The surface this binder covers has two parts: the edge of a β-strand that runs out into a loop, and the face of a helix beside it. Both belong to the Tol-pal system-associated acyl-CoA thioesterase from Halomonadaceae.

The target sequence: MTFEIPLTVYIEDTDAGGIVYHARYLHYMERARTEWLRKHGFTQQALMERNIQLVVSGLSCRYRQPARLDEQLSVTAAVTAVSHCSATFEQQVMRSDVLLLSARVDIACIEATRSRPVRWPMPLRLALDQTVANQ

The starting design, a 66-residue minibinder: MSPSATEADIEAVRGKTVEEVRELERTGALSSRRPVMVFEYRGLTVTVFRPPDADDAYDVVAFARR

Computed backbone of the complex, before any changes:
């Protein structure tokens, strides 16, 4: 029951040889996390209206194979750990059944105006906890 | 396939700016494999640890600066 989104590699994602730039994978994974939030009832705009921002505090990736222009990818997002003010996502970028990239992404829940840790809004905390329990 | 970065090198770049990581590289403080690329993404310093063989898998880490 792994959440995922599809995406297509567009020319703006690639270098002259048609290989996806390293930074673009970080954008792909951010899109997947954004759509994970939307599925659970939270848009980025709604969080900002509550003075909450979710930021990446750390990320580690293993790049295995490049993605190329016009390929169809799947980007996963799974919550593997939750604290009062943070969560860890495990994410993969796939082409069909081929693993291109795997990542651990640490997310901090912060008060947007002061950039300090705050507790998750309760409905979002419940969604995070539910996802971890299904692991 | 072994990781392209050691735990020591990963910890050495944690909390650093791009400029600080380049200084670590310049002074030889990174012990295992050469960093190939370092850049900023959304307030994170991203360090790409490329292996000597271009076909090998490689590690990328990104940390907020301290």

Every structure and outcome here is computed rather than measured.

At the start, the binder's third strand pairs with the target's, making backbone hydrogen bonds to target Leu59, Cys61 and Tyr63. Its first two strands cover target His22, Ala23, Leu26, His27 and Glu30 on the helix. Each step alters the current lead, initially the starting design, and is compared with it. Residues belong to the binder unless marked as the target's.

Is binding gained or reduced with Leu44Gly, Arg50Ile, Tyr58Leu and Val61Phe?

Prediction: Greatly reduced. Leu44 normally rests on target Val56, and Tyr58 on target His22 and Tyr63. The variant has no reliable placement, so no single change can be blamed.

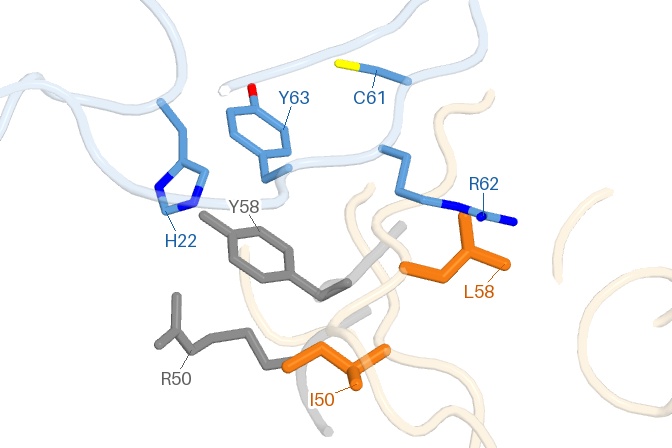
Tyr58Leu and Arg50Ile, with old side chains gray, new ones orange, and target His22, Cys61, Arg62 and Tyr63 blue. Dashes in these pictures mark polar contacts in a single prediction; a bond that most other predictions lack is treated as absent in the text.

Would a variant with Ser4Tyr, Val48His and Ala57Tyr lose grip on the target?

Prediction: Yes, its grip would loosen sharply. Larger rings replace Val48, against target His22, and Ala57, against target Arg62 and Arg64. Crowding is plausible, but no dependable complex emerges to show it.

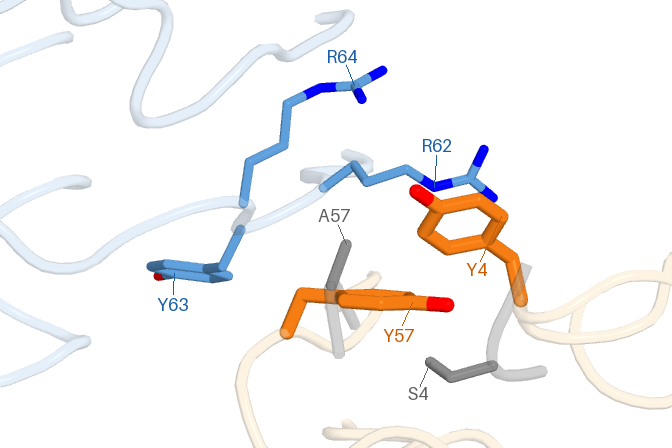
Ala57Tyr and Ser4Tyr with target Arg62, Tyr63 and Arg64.

Do Leu44Tyr, Arg50Glu, Tyr58His and Phe63Pro reduce the binder's affinity?

Prediction: Yes, severely. The bound arrangement becomes uncertain. Proline lacks a backbone NH and may distort the pairing strand, though replacing Tyr58 against target His22 could also matter.

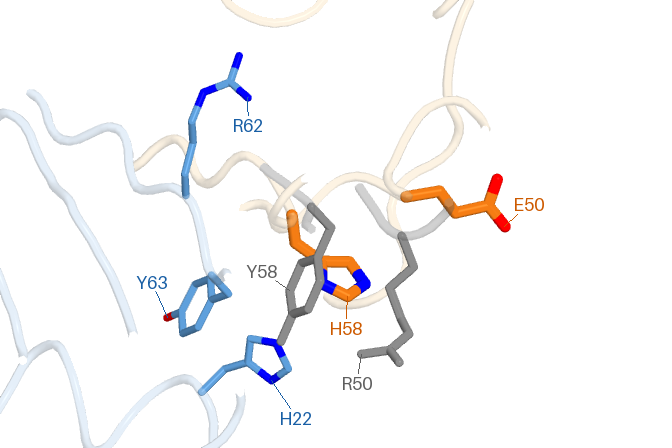
Tyr58His and Arg50Glu with target His22, Arg62 and Tyr63.

What does Met37Glu do to complex formation?

Prediction: Complex formation is favoured. Methionine in the first strand only grazes target His22, whereas glutamate lies against it and forms a hydrogen bond, probably suiting the polar ring better. Tyr41 also gains a hydrogen bond to the backbone of target Leu26. This becomes the current lead.

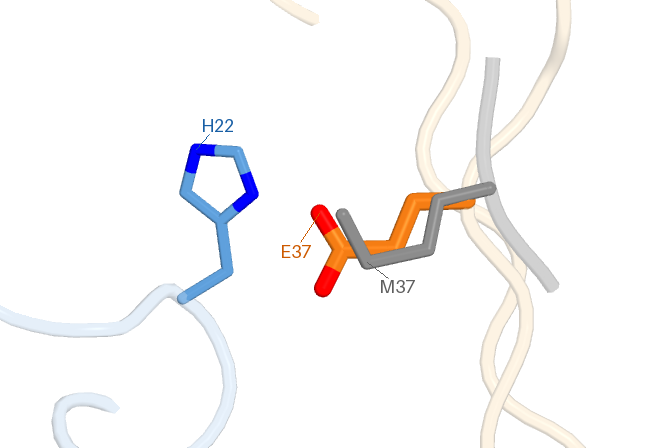
Met37Glu with target His22.

Is binding gained or reduced with Glu25Ala, Arg42His, Leu44Ala and Asp59Val?

Prediction: Much reduced. Arg42's salt bridge to target Glu30 becomes a hydrogen bond, Asp59's bridge to target Arg62 disappears, and Ala44 scarcely reaches target Val56. The lost charge pairing probably contributes.

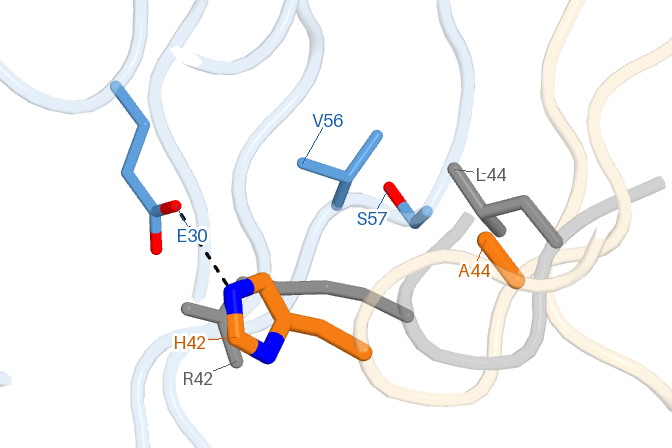
Arg42His and Leu44Ala with target Glu30, Val56 and Ser57.

Would the binder lose grip with Leu44Tyr, Ala57Asp and Val60Thr?

Prediction: Yes, a great deal. Tyr44 hydrogen-bonds to the backbone of target Ser57, but the binder shifts, losing its backbone bonds to target Cys61 and Tyr63. That looks like a poor trade.

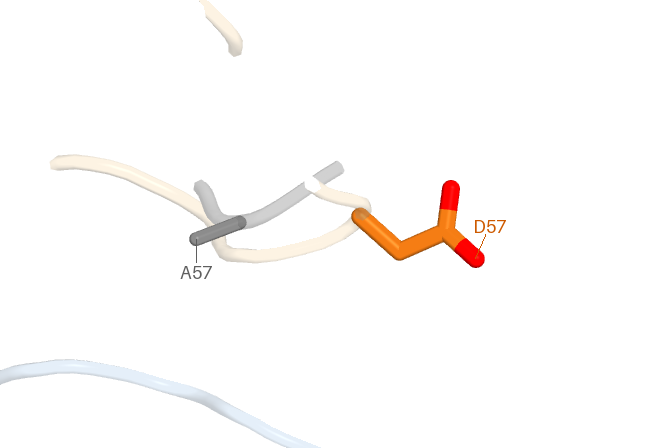
Ala57Asp, with the old binder laid onto the new pose.

Do Tyr41Arg, Ala57Met, Tyr58Leu and Asp59Ile reduce affinity?

Prediction: Yes, by a wide margin. Arg41 forms a salt bridge with target Glu30 but leaves target Leu26, while Ile59 cannot keep the bridge to target Arg62. Leu58 preserves the tyrosine's contacts, though Glu37 and Phe39 no longer press against target His22.

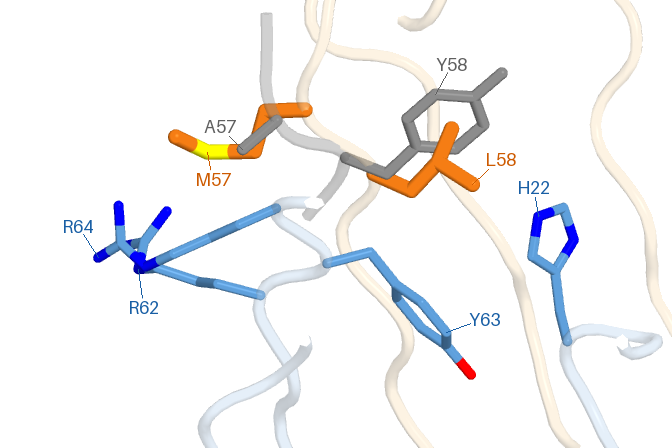
Tyr58Leu and Ala57Met with target His22, Arg62, Tyr63 and Arg64.

How do Val60Tyr, Val61Ile and Ala62Gln affect complex formation?

Prediction: It is disfavoured. The third strand slips by a residue, so Ile61 and Asp59 take over pairing with target Cys61 and Tyr63, and the salt bridge to target Arg62 breaks. The larger side chains may not fit the original alignment.

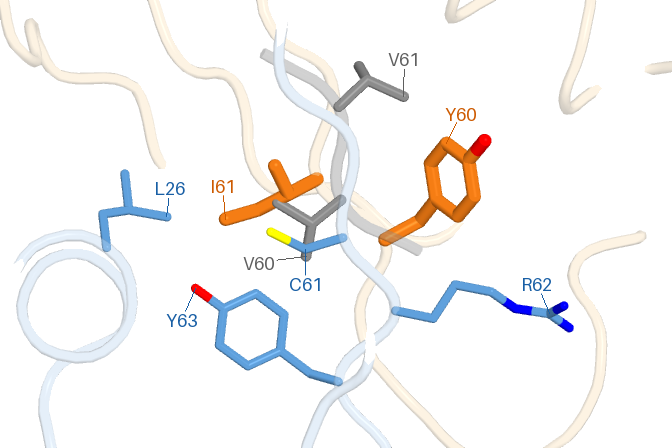
Val61Ile and Val60Tyr with target Leu26, Cys61, Arg62 and Tyr63, the old binder laid onto the new pose.

Is binding gained or reduced with Glu25Ala, Pro35Ile, Tyr41Phe and Pro51Val?

Prediction: Gained. Phe41 gives up the tyrosine's hydrogen bonds but stays against target Leu26 and His27, suggesting that the ring matters more than the hydroxyl. Val51, in a loop, meets target Arg62 as Ala57 lets go of it. Ala25 and Ile35 make no lasting target contact. The credit cannot be divided, and all four changes enter the current lead.

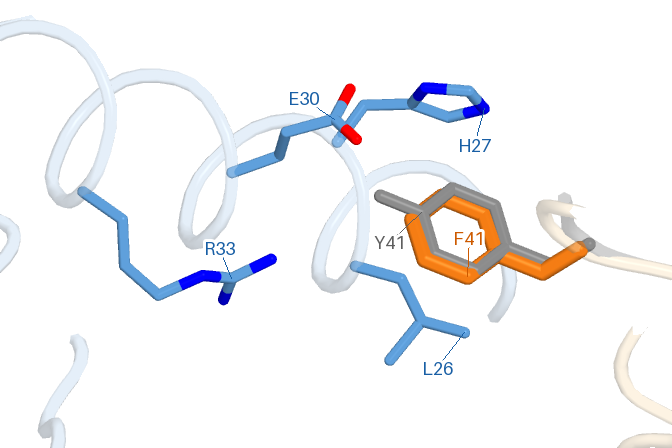
Tyr41Phe with target Leu26, His27, Glu30 and Arg33.

Would a variant with Ser4Gly, Ile10Arg and Leu44Val lose grip?

Prediction: No, its grip would tighten. From the first helix, the long, polar Arg10 makes a hydrogen bond to target Ser60 that isoleucine's side chain cannot offer. Gly4 brushes target Arg62, Val44 eases off target Val56, and Ala64 regains a backbone bond to target Ser57 seen in the starting design. The added bonds may explain the gain, and the current lead takes all three changes.

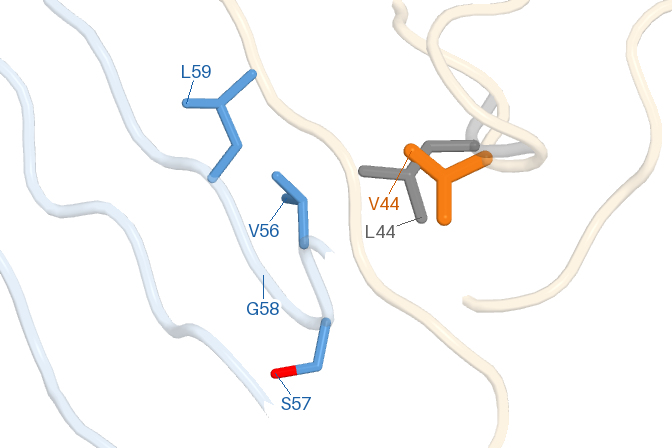
Leu44Val with target Val56 through Leu59.

Do Phe39Leu, Asp56Trp and Ala64Val reduce affinity?

Prediction: Yes, they reduce it. Trp56 spreads from target Tyr63 to Pro66, where aspartate meets only the proline, and Val64 keeps alanine's contacts. But Leu39 loses target Leu26 and Ala62 loses its packing against target Leu59. Covering more loop apparently fails to compensate.

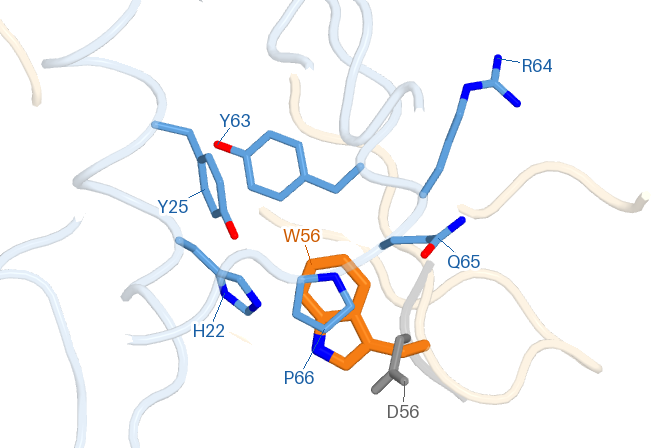
Asp56Trp with target His22, Tyr25 and Tyr63 through Pro66.

What does Arg42Ile do to complex formation?

Prediction: It is disfavoured. This loop position loses its salt bridge to target Glu30, and isoleucine finds no steady partner. Because the change comes alone, it is good evidence that the charge pair helps.

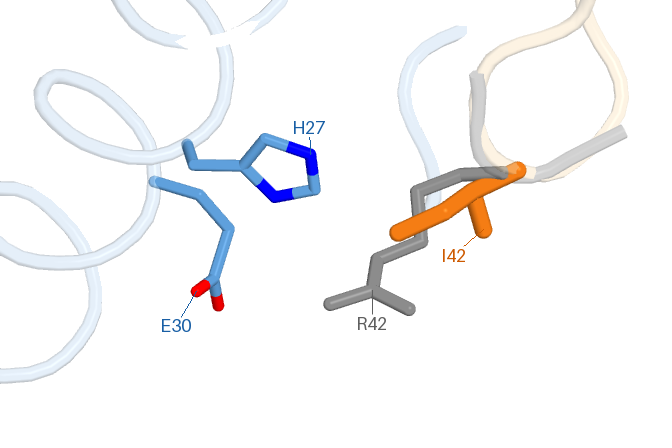
Arg42Ile with target His27 and Glu30.

Is binding gained or reduced with Met1Tyr, Val44Ser and Ala62Tyr?

Prediction: Strongly reduced. Tyr1 hydrogen-bonds to target Arg64 and Tyr62 reaches target Val56 and Gly58. Meanwhile Ser44 drops out of contact and Arg10 loses target Ser60, perhaps because bulk at binder position 62 disturbs the fit.

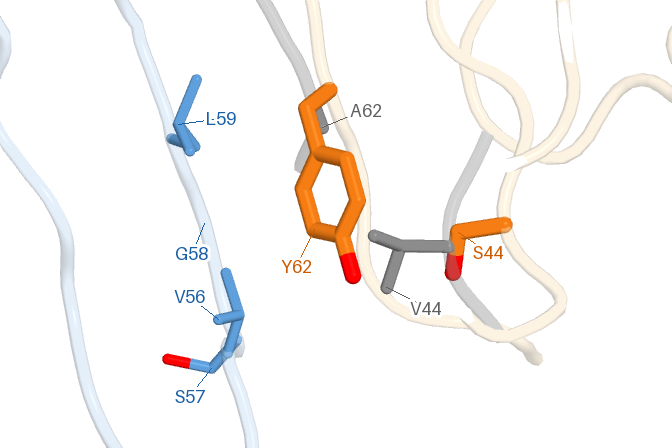
Ala62Tyr and Val44Ser with target Val56 through Leu59.

Would the binder lose grip with Phe39Thr, Val44Ile, Ala62Met and Phe63Leu?

Prediction: Yes, it would loosen greatly. Met62 touches more of the target strand, yet the backbone bonds to target Leu59 and Ser57 vanish. The small, polar Thr39 also surrenders the ring's hold on target Ala23 and Leu26.

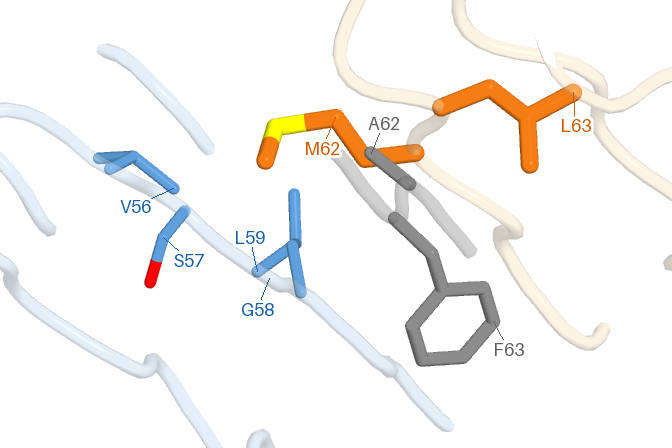
Ala62Met and Phe63Leu with target Val56 through Leu59.

Does Ser2Lys reduce affinity?

Prediction: No, it leaves it about as is. Either side chain merely skims target Arg62, so this spot near the binder's N-terminus seems to contribute little.

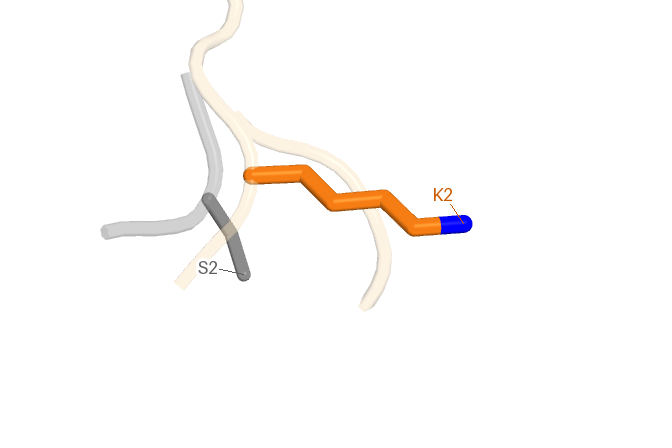
A close view of Ser2Lys.

How do Met1Phe, Val48Ile and Tyr58Val affect complex formation?

Prediction: It is strongly disfavoured. Phe1 and Ile48 keep their predecessors' contacts. Val58 still pairs with target Tyr63 but no longer reaches target His22, making the missing ring a likely cause.

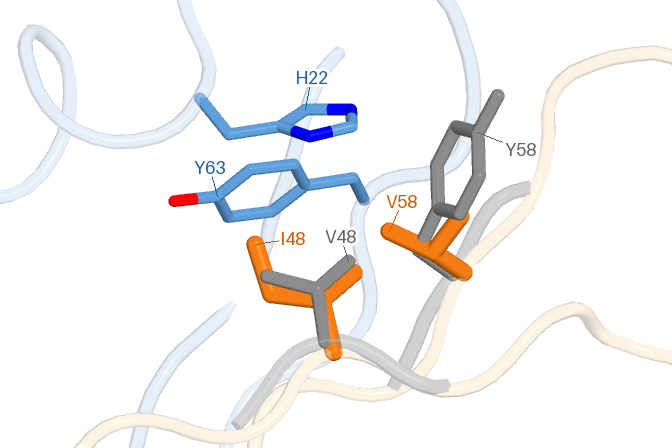
Tyr58Val and Val48Ile with target His22 and Tyr63.

Is binding gained or reduced with Phe41Asp, Val51Pro, Asp56Ala and Phe63Ser?

Prediction: Greatly reduced. Asp41 replaces a ring lying on target Leu26, His27 and Glu30 with a charge that the glutamate could repel. With no trustworthy structure for the variant, that remains a guess.

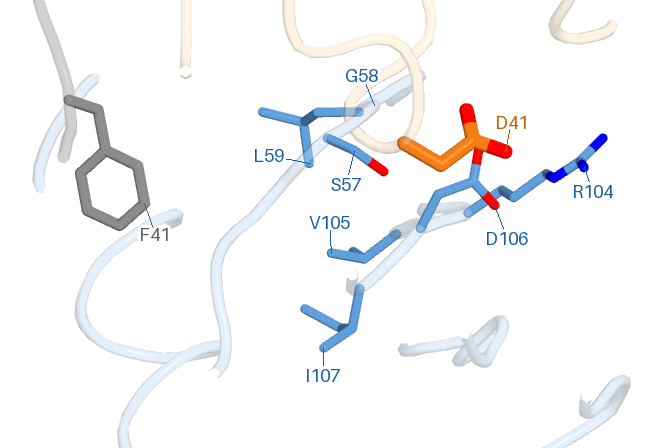
Phe41Asp, with the variant laid onto the earlier design's pose, and target Ser57 through Leu59 and Arg104 through Ile107.

If the Ala62Phe variant were made, would it lose grip?

Prediction: Yes, its grip would loosen sharply. Alanine touches just target Leu59, while the ring spans target Val56 through Leu59. Elsewhere, Arg10, Val51 and Tyr58 lose target Ser60, Arg62 and His22, respectively. Bulk here seems to unseat the wider interface, consistent with the glutamine, tyrosine and methionine variants.

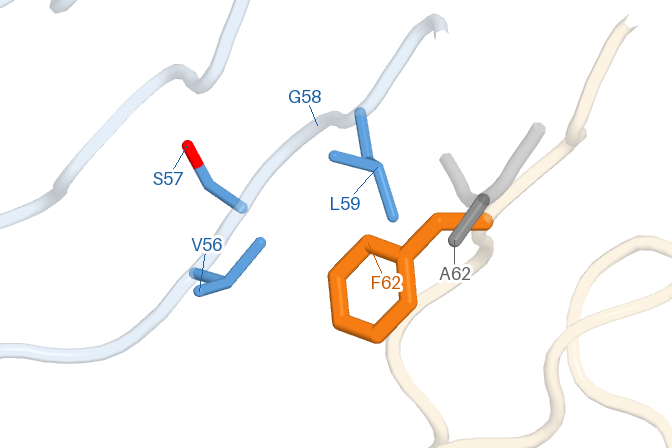
Ala62Phe with target Val56 through Leu59.

Do Ser2Thr, Ala57Ile and Phe63Ser reduce affinity?

Prediction: Yes, greatly. Ile57 takes over from Val51 against target Arg62, while Thr2 and Ser63 replace residues that hardly meet the target. These modest contact differences do not explain so large a drop.

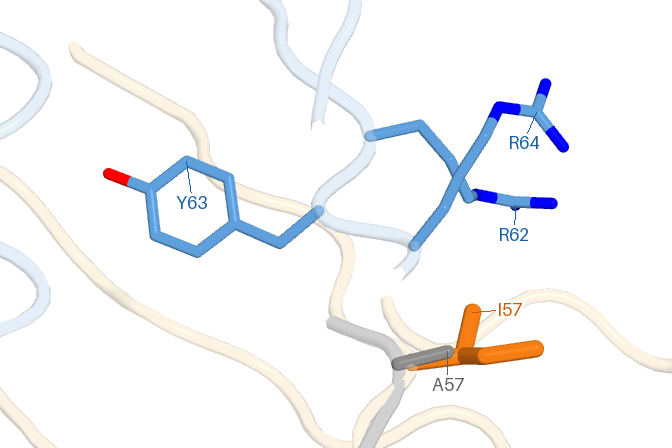
Ala57Ile with target Arg62, Tyr63 and Arg64.

The best design is therefore the current lead, carrying Ser4Gly, Ile10Arg, Glu25Ala, Pro35Ile, Met37Glu, Tyr41Phe, Leu44Val and Pro51Val. It is predicted to bind far better than the start, through a confidently modelled interface.

Its sequence: MSPGATEADREAVRGKTVEEVRELARTGALSSRRIVEVFEFRGVTVTVFRVPDADDAYDVVAFARR

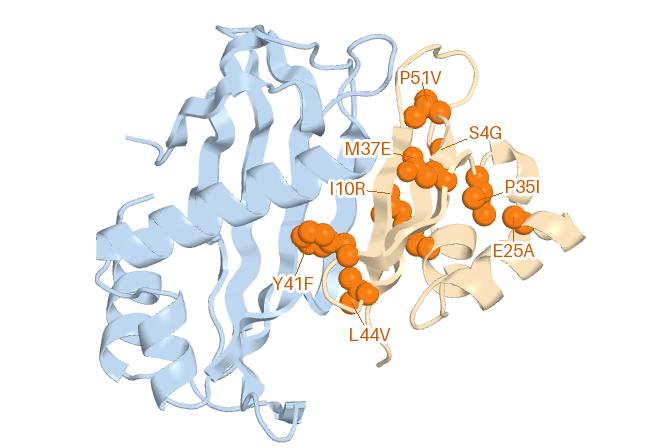
The whole final complex, with the target pale blue, the binder pale orange, and side chains that differ from the start as orange spheres.

What does this target want from a binder? The predictions favour an aligned partner strand, with Tyr58, Val60, Ala62 and Ala64 bonding to the backbone of target Tyr63, Cys61, Leu59 and Ser57. Binder position 62 does best small, and position 58 appears to suit a tyrosine that reaches target His22, although it is never changed alone.

Over the target helix, they favour aromatic Phe39 and Phe41, backed by the compact, nonpolar Val46 and Val48. Polar partners complete the fit: Glu37 for target His22, Arg42 for target Glu30, Asp59 for target Arg62 and Arg10 for target Ser60. Single changes support the first two of those pairings.

The predictions argue against bulk at binder position 62, broken salt bridges and the removal of aromatic rings. That may include Phe63, which makes little contact but is replaced only in variants that fare far worse. A larger side chain that touches more target is not expected to help if it costs the strand pairing or the contacts around it.